Client: The target is a putative pre-16S rRNA nuclease from unclassified Candidatus Dependentiae.

Target sequence: MKLLALDLGDQWTGLALSDILYLTARPHKTVPTHALQSTLQEIIASEKIKTIIIGLPITLRGTESAQTNKVQSMKKNLEQQFPAISWILWDERLTSKQATSLKKTRTKEEKLRSHAIAAAFILQSYLDYLQYQKNIAKEST

Starting nanobody: EVQLVESGGGLVQAGGSLRLSCVASGITISNNLMAWYRQPPGNERDWVATIQFDLIDYADSVKGRFTVSRDNAKNTLYLQMNSLEPEDTATYYCWDAFSDIWGQGTLVTVSS

This is the structural model for those sequences.
Amino acid sequence: MKLLALDLGDQWTGLALSDILYLTARPHKTVPTHALQSTLQEIIASEKIKTIIIGLPITLRGTESAQTNKVQSMKKNLEQQFPAISWILWDERLTSKQATSLKKTRTKEEKLRSHAIAAAFILQSYLDYLQYQKNIAKEST
Amino acid sequence: EVQLVESGGGLVQAGGSLRLSCVASGITISNNLMAWYRQPPGNERDWVATIQFDLIDYADSVKGRFTVSRDNAKNTLYLQMNSLEPEDTATYYCWDAFSDIWGQGTLVTVSS
Repeated sequence: MKLLALDLGDQWTGLALSDILYLTARPHKTVPTHALQSTLQEIIASEKIKTIIIGLPITLRGTESAQTNKVQSMKKNLEQQFPAISWILWDERLTSKQATSLKKTRTKEEKLRSHAIAAAFILQSYLDYLQYQKNIAKEST
Repeated sequence: EVQLVESGGGLVQAGGSLRLSCVASGITISNNLMAWYRQPPGNERDWVATIQFDLIDYADSVKGRFTVSRDNAKNTLYLQMNSLEPEDTATYYCWDAFSDIWGQGTLVTVSS
């Protein structure tokens, strides 16, 4: 059972999948956001996804940005469409600076690929947290 | 009905300490991405700290002085504020990202 992460955008959504051991996140694809529901139906069934991680852009001022509002709105809609999924909002500031720099691409193809890569960085940050929790549990036994 | 209620604010002398509480009802906050923000009088709201699971991050201005913790059994988020300075005077808010709900705020006043 793999984990799935999303980089939700207004026009484009990046997708990333974990391996079954929860060690490595890999870019999967970028889809038009209007096609996200059908794409998720297919991936959830084929990869037996039970948990989906969504990156959330946290702001320093606490004033809701247009991007943060869109992500929150989309998350609520996805929860309704997929009520059996465990949804996790993940602070995008926990991702590396390398993920942020990828969004400085110059072509459409590079920009589309950057969405899937950004989703992979979100997912890798979550996988690293799971590994950290595993290590703490070993130390307590 | 989903609600976040902050408490524990008040007047304290510089160098003093306060512990703020944010009690949630109508939702379970365990592991949620949550944050503390503060709004100094007449100024913009500023980020103070974020907690997600047991990962905690702080604004540079409060590192080493403020500590966030979460008690899942009491469904409560805490902010322990030590070595308070007059610049820490603000209304403090908690926020739960998953539900997108804010508390009403609790006022902290640090006198010199």

Consultant: All structures and binding effects here come from computation rather than measurement.

Client: What do T50S, D54R and A97L do to the nanobody?

Consultant: They are predicted to diminish binding greatly. Originally, CDR2's Thr50 hydrogen-bonds to target Arg93, Asp54 to target Tyr129 and Gln133, and the backbone of CDR3's Ala97 to target Gln72. The candidate has no reliable pose, so the cause is unclear.

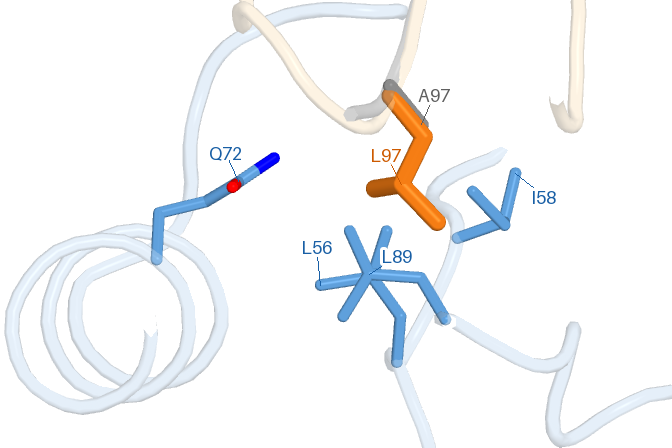
A97L overlaid on the earlier pose, old side chain gray and new orange, with target Leu56, Ile58, Gln72 and Leu89 in blue. Here and below, any dashes link polar atoms that lie close in one sampled model; only those that persist from model to model count as bonds in the text.

Client: What about Q52T, F53V and L55F in CDR2?

Consultant: This candidate is expected to be a much weaker binder. All three original residues rest against target Trp90, and Phe53 also meets target Ile88, Tyr126 and Tyr129. Valine may cover that aromatic patch poorly, though the new contacts are uncertain.

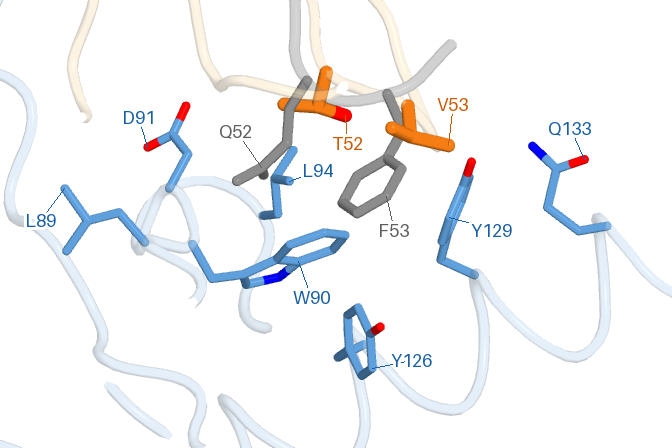
Q52T and F53V on the earlier pose, with target Trp90, Tyr126 and Tyr129.

Client: And L33I, F98N and D100N?

Consultant: These are predicted to boost binding, making this the incumbent. In CDR1, residue 33 shifts from target Ile58 and Asp91 to Leu89 and Trp90. In CDR3, Asn98 retains only phenylalanine's contact with target Leu89, while Asn100 removes a negative charge near target Glu64 and hydrogen-bonds to target Gln72. Reduced repulsion may help, but no mutation is isolated.

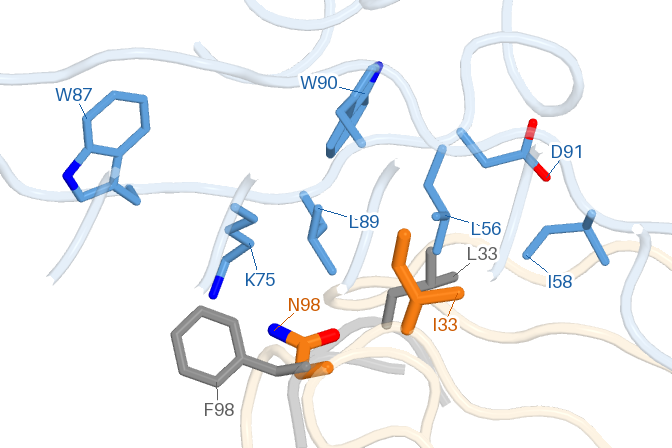
L33I and F98N with target Ile58, Trp87, Leu89 and Trp90.

Client: How do Q52R, L55I and A97L fare?

Consultant: They are predicted to destabilize the complex severely. The incumbent's Gln52 bonds to the backbone of target Asp91 and, with Leu55, lies against target Trp90 and Leu94. Longer or differently branched side chains may not fit, but no dependable structure confirms that.

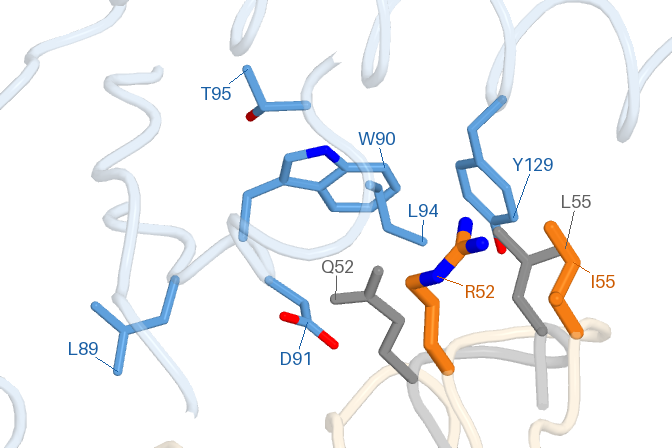
Q52R and L55I with target Trp90, Asp91 and Leu94.

Client: What happens with D54G, D57G and N100G?

Consultant: Predicted binding is essentially unchanged, so the incumbent stays. Gly54 bonds to target Tyr129 through its backbone, perhaps replacing aspartate's contribution. Gly57 and Gly100 only graze their predecessors' partners, target Leu94 and Gln72, and Asn98 leaves target Leu89. The contacts don't explain why these losses cost so little.

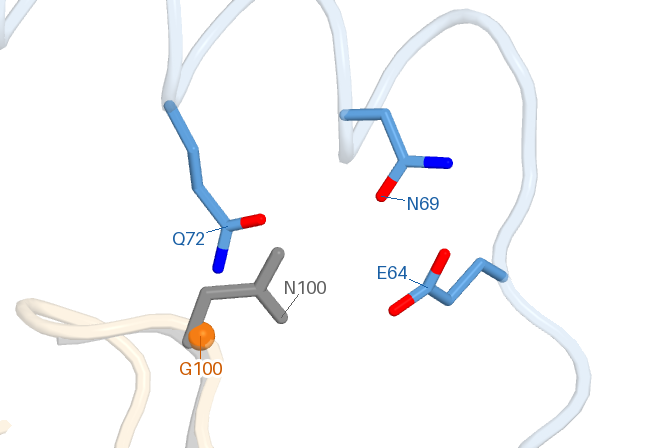
N100G with target Glu64, Asn69 and Gln72.

Client: What about I33M, F53N and N100I?

Consultant: A far weaker binder is expected, with no trustworthy pose. Asn53 removes the ring lying against the target's aromatic patch, and Ile100's side chain cannot hydrogen-bond to target Gln72. Either could matter, as could the longer Met33.

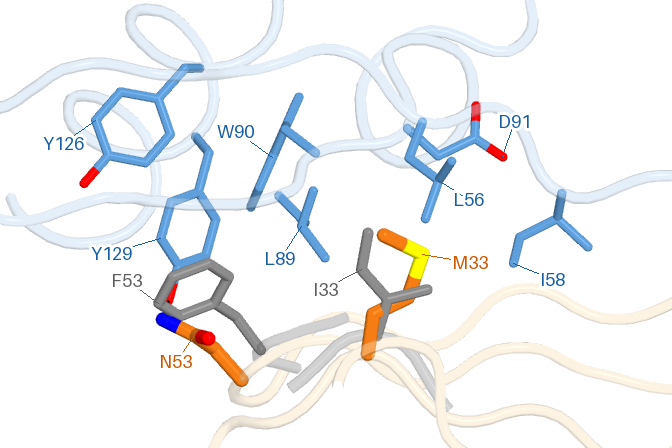
I33M and F53N with target Leu89, Trp90, Tyr126 and Tyr129.

Client: And I33V, L55A and N100S?

Consultant: These are predicted to diminish binding sharply. Each shortens a contacting side chain: Ile33 meets target Leu89 and Trp90, Leu55 target Trp90, Leu94 and Tyr129, and Asn100 target Gln72. Lost packing is plausible, although the candidate cannot be placed reliably.

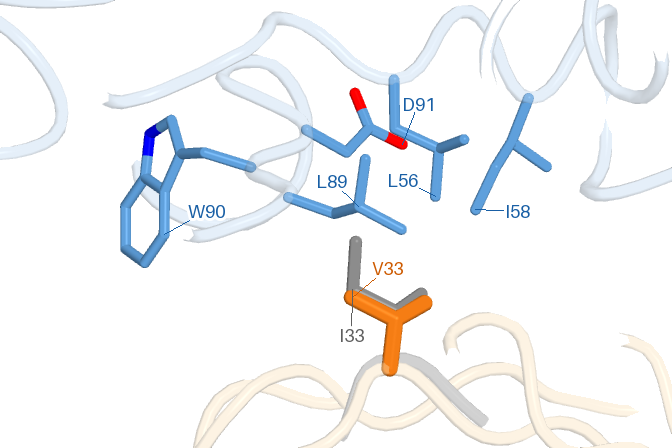
I33V with target Leu56, Ile58, Leu89 and Trp90.

Client: How about I33N, D54G and D57G?

Consultant: This is expected to be a weaker binder. Asn33 trades hydrophobic packing for a bond to the backbone of target Leu89. Gly54 still bonds to target Tyr129, but Gly57 and Asn98 lose their packing. Both glycines were tolerated alongside N100G, which suggests that polarity at 33 is the problem.

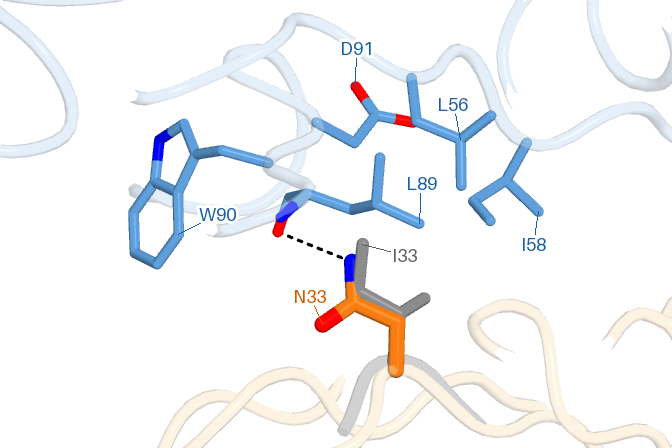
I33N with target Leu89, Trp90 and Asp91.

Client: What do F53W and D57Q do?

Consultant: They are predicted to stabilize the complex, and both carry forward. Trp53 offers a broader ring to the same target residues, Ile88, Trp90, Tyr126 and Tyr129. Gln57 stays against target Leu94 and adds a hydrogen bond to target Asp91, which probably suits an amide better than another acid. Asp54 gains a bond to target Gln133, while Gln52 loses its bond to target Asp91. Either mutation could account for the gain.

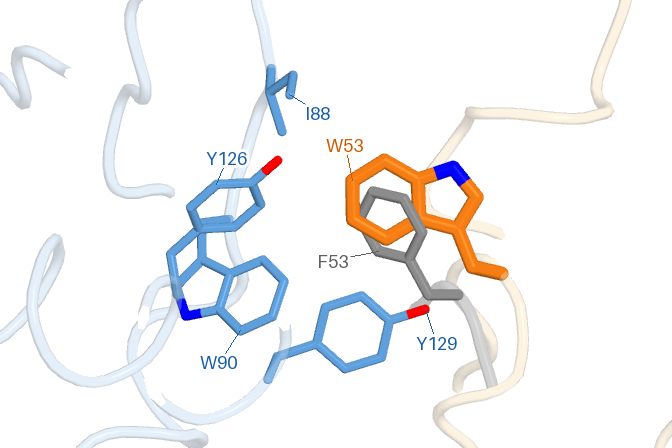
F53W with target Ile88, Trp90, Tyr126 and Tyr129.

Client: And D54S with L55A?

Consultant: The pair is predicted to destabilize the complex greatly, leaving its arrangement uncertain. Serine may fall short of Asp54's partners, target Tyr129 and Gln133, and alanine may leave a gap where Leu55 meets target Trp90 and Tyr129.

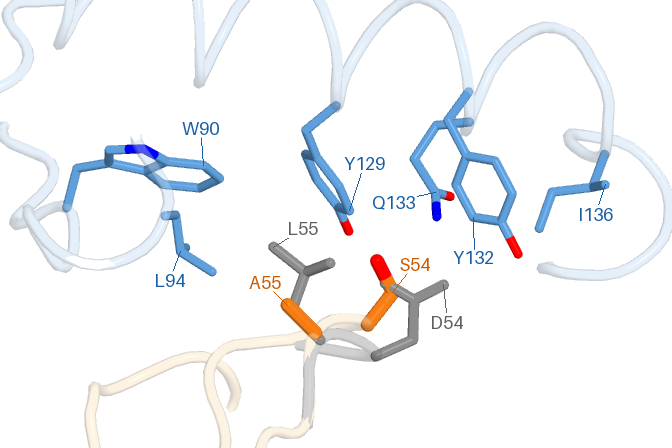
D54S and L55A on the earlier pose, with target Trp90, Tyr129 and Gln133.

Client: What about D54E and N100E?

Consultant: This candidate is expected to be a much weaker binder. The incumbent's Asn100 bonds to target Asn69 and Gln72. Glutamate there may revive repulsion from target Glu64, while the longer Glu54 may misalign its hydrogen bonds. Without a credible pose, both ideas are conjecture.

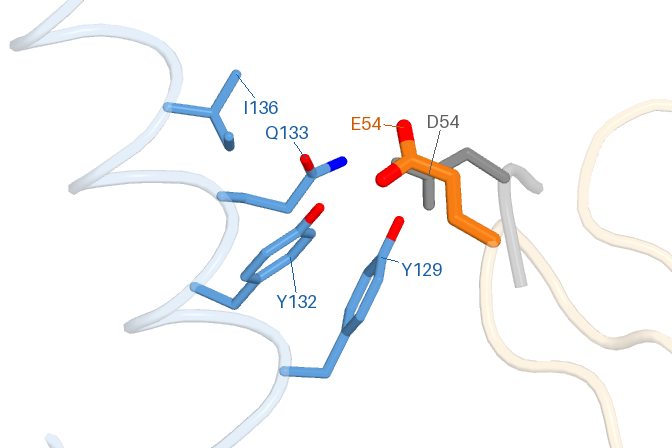
D54E with target Tyr129, Tyr132, Gln133 and Ile136.

Client: How do T50S and S99N fare?

Consultant: They are predicted to boost binding, giving a new incumbent. Ser50 keeps threonine's hydrogen bond to target Arg93, and CDR3's residue 99 has no lasting contact before or after. Framework Glu44 loses its salt bridge to target Arg61, and Trp102 leaves target Gly62. The contacts don't explain this gain.

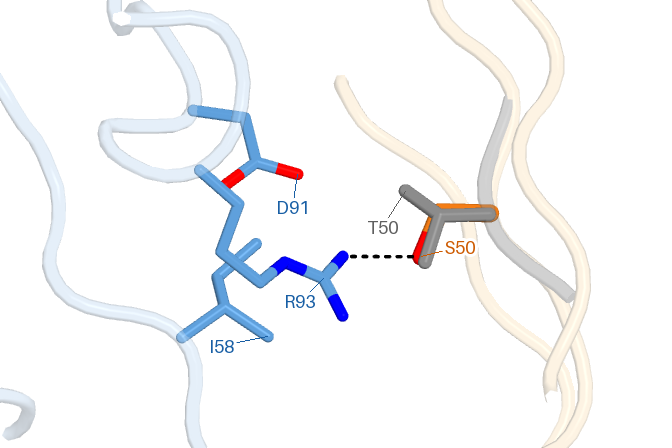
T50S with target Ile58, Asp91 and Arg93.

Client: And W53Q with D54T?

Consultant: A weaker binder is expected. Of tryptophan's partners, Gln53 keeps only target Tyr129, and Thr54 bonds to target Gln133 but no longer Tyr129. Contacts gained by the nanobody's Gln52, Leu55 and Trp102 apparently cannot offset the lost aromatic cover and hydrogen bond.

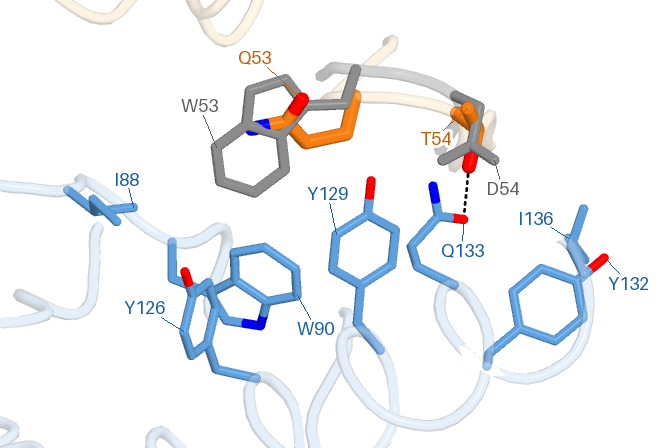
W53Q and D54T with target Trp90, Tyr126, Tyr129 and Gln133.

Client: What happens with D54G and Q57N?

Consultant: They are predicted to diminish binding substantially. Gly54 loses the bonds to target Tyr129 and Gln133, and the shorter Asn57 only brushes target Asp91 and Leu94, though Gln52 and Trp102 regain contacts. D54G appeared in a neutral candidate, so reach at 57 may be decisive, or Asp54 may matter more in this incumbent.

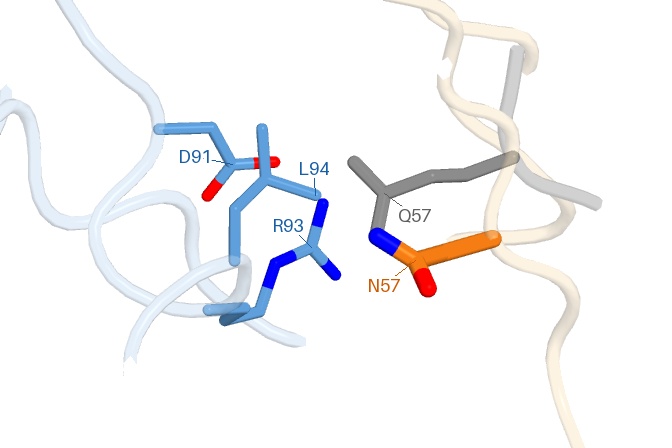
Q57N with target Asp91, Arg93 and Leu94.

Client: What about Q52E, W53V and N100L?

Consultant: These are predicted to destabilize the complex severely, and no convincing pose emerges. Glutamate cannot donate a hydrogen bond to the backbone of target Leu89 as Gln52 can, valine lacks Trp53's broad face, and leucine offers target Gln72 no polar side chain. Any of these may contribute.

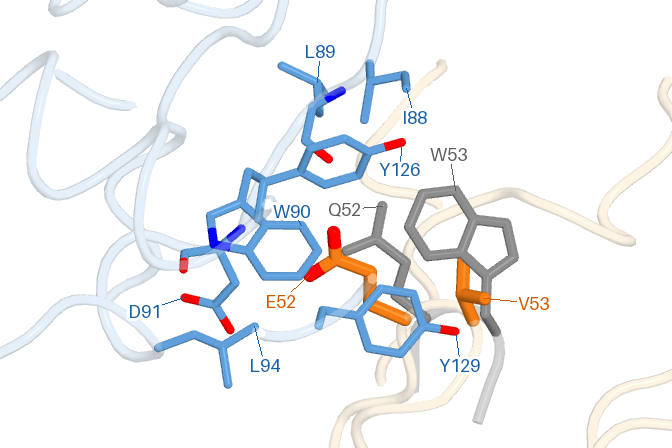
Q52E and W53V on the earlier pose, with target Leu89, Trp90, Asp91 and Tyr129.

Client: And Q52F, L55I and N98S?

Consultant: The result is expected to be a far weaker binder. Phe52 removes the amide bonding to target Leu89, Ile55 changes the shape facing target Trp90 and Tyr129, and Ser98 shortens another partner of target Leu89. The new geometry is too uncertain to assign blame.

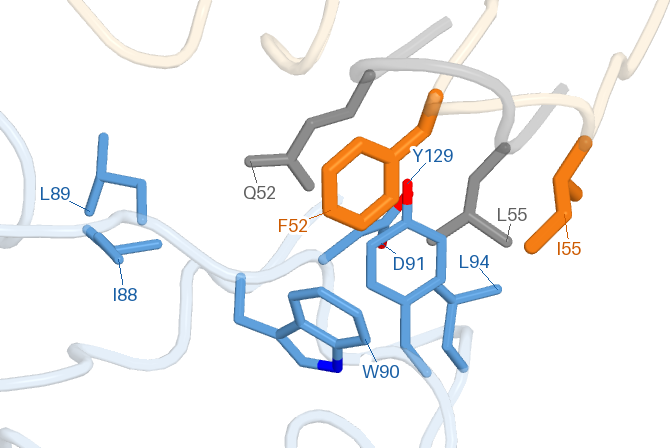
Q52F and L55I with target Leu89, Trp90 and Tyr129.

Client: What do S50I and A97G do?

Consultant: They are predicted to diminish binding greatly. Ile50 swaps the hydrogen bond to target Arg93 for packing against target Ile58 and Leu94, and Gln57 loses its bond to target Asp91, although Ile33 and Gln52 gain contacts. Gly97 preserves the backbone bond to target Gln72. The lost polar contacts may outweigh the added packing, or glycine may loosen CDR3.

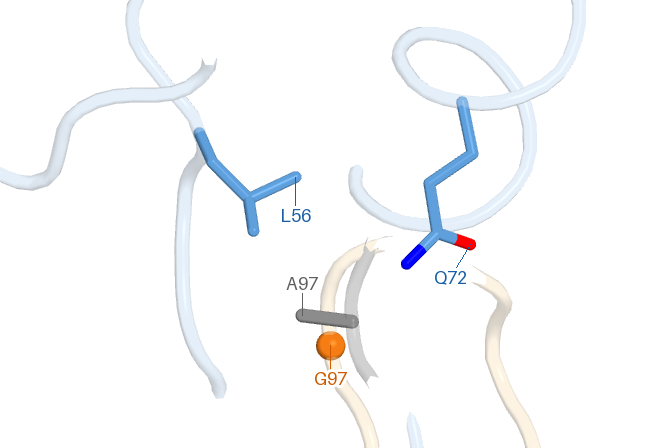
A97G with target Leu56 and Gln72.

Client: How about I33P, D54S and L55M?

Consultant: A much weaker binder is expected, with no settled placement. Proline may distort CDR1 where Ile33 meets target Leu89, Trp90 and Asp91, while the other mutations may disturb CDR2's fit around target Tyr129.

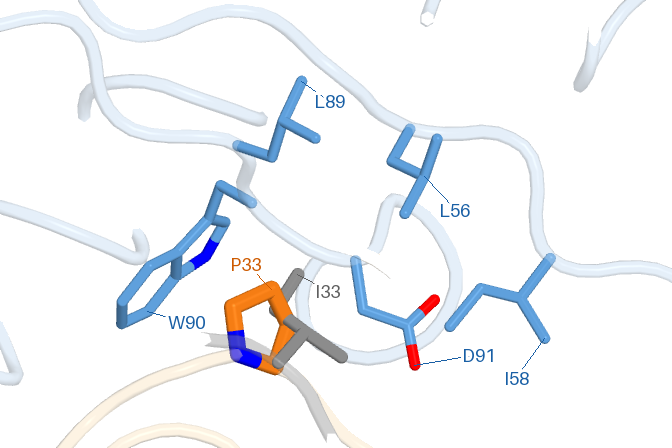
I33P with target Leu89, Trp90 and Asp91.

Client: Which design is best overall?

Consultant: The incumbent, carrying L33I, T50S, F53W, D57Q, F98N, S99N and D100N, is expected to be a much stronger binder than the starting nanobody. Confidence in its modelled interface is moderate.

Final sequence: EVQLVESGGGLVQAGGSLRLSCVASGITISNNIMAWYRQPPGNERDWVASIQWDLIQYADSVKGRFTVSRDNAKNTLYLQMNSLEPEDTATYYCWDANNNIWGQGTLVTVSS

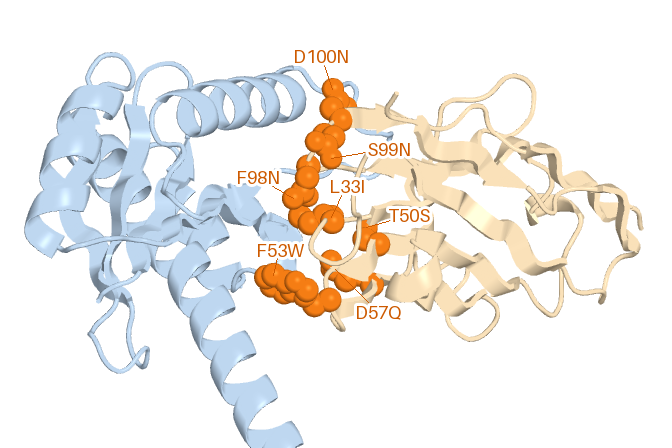
The final complex, target pale blue and nanobody pale orange, with mutated side chains as orange spheres.

Client: What does this target want from a binder?

Consultant: The predictions favor hydrophobic cover around target Trp90: a large aromatic at nanobody position 53, leucine at 55 and isoleucine at 33. Around that, they favor hydrogen bonds from a small hydroxyl at 50 to target Arg93, Gln52 to the target's strand backbone, Asp54 to target Tyr129 and Gln133, and Gln57 to target Asp91. Ala97's backbone and a neutral Asn100 engage the target's helical Gln72. The unmutated framework residues Tyr37, Asp46 and Trp47 hold the target loop from Thr59 to Gly62.

They disfavor losing the ring at 53, replacing Gln52 or Leu55, polarity at 33, a bulky hydrophobe at 50 and negative charge at 100. Because every candidate combines mutations, these individual preferences remain inferences.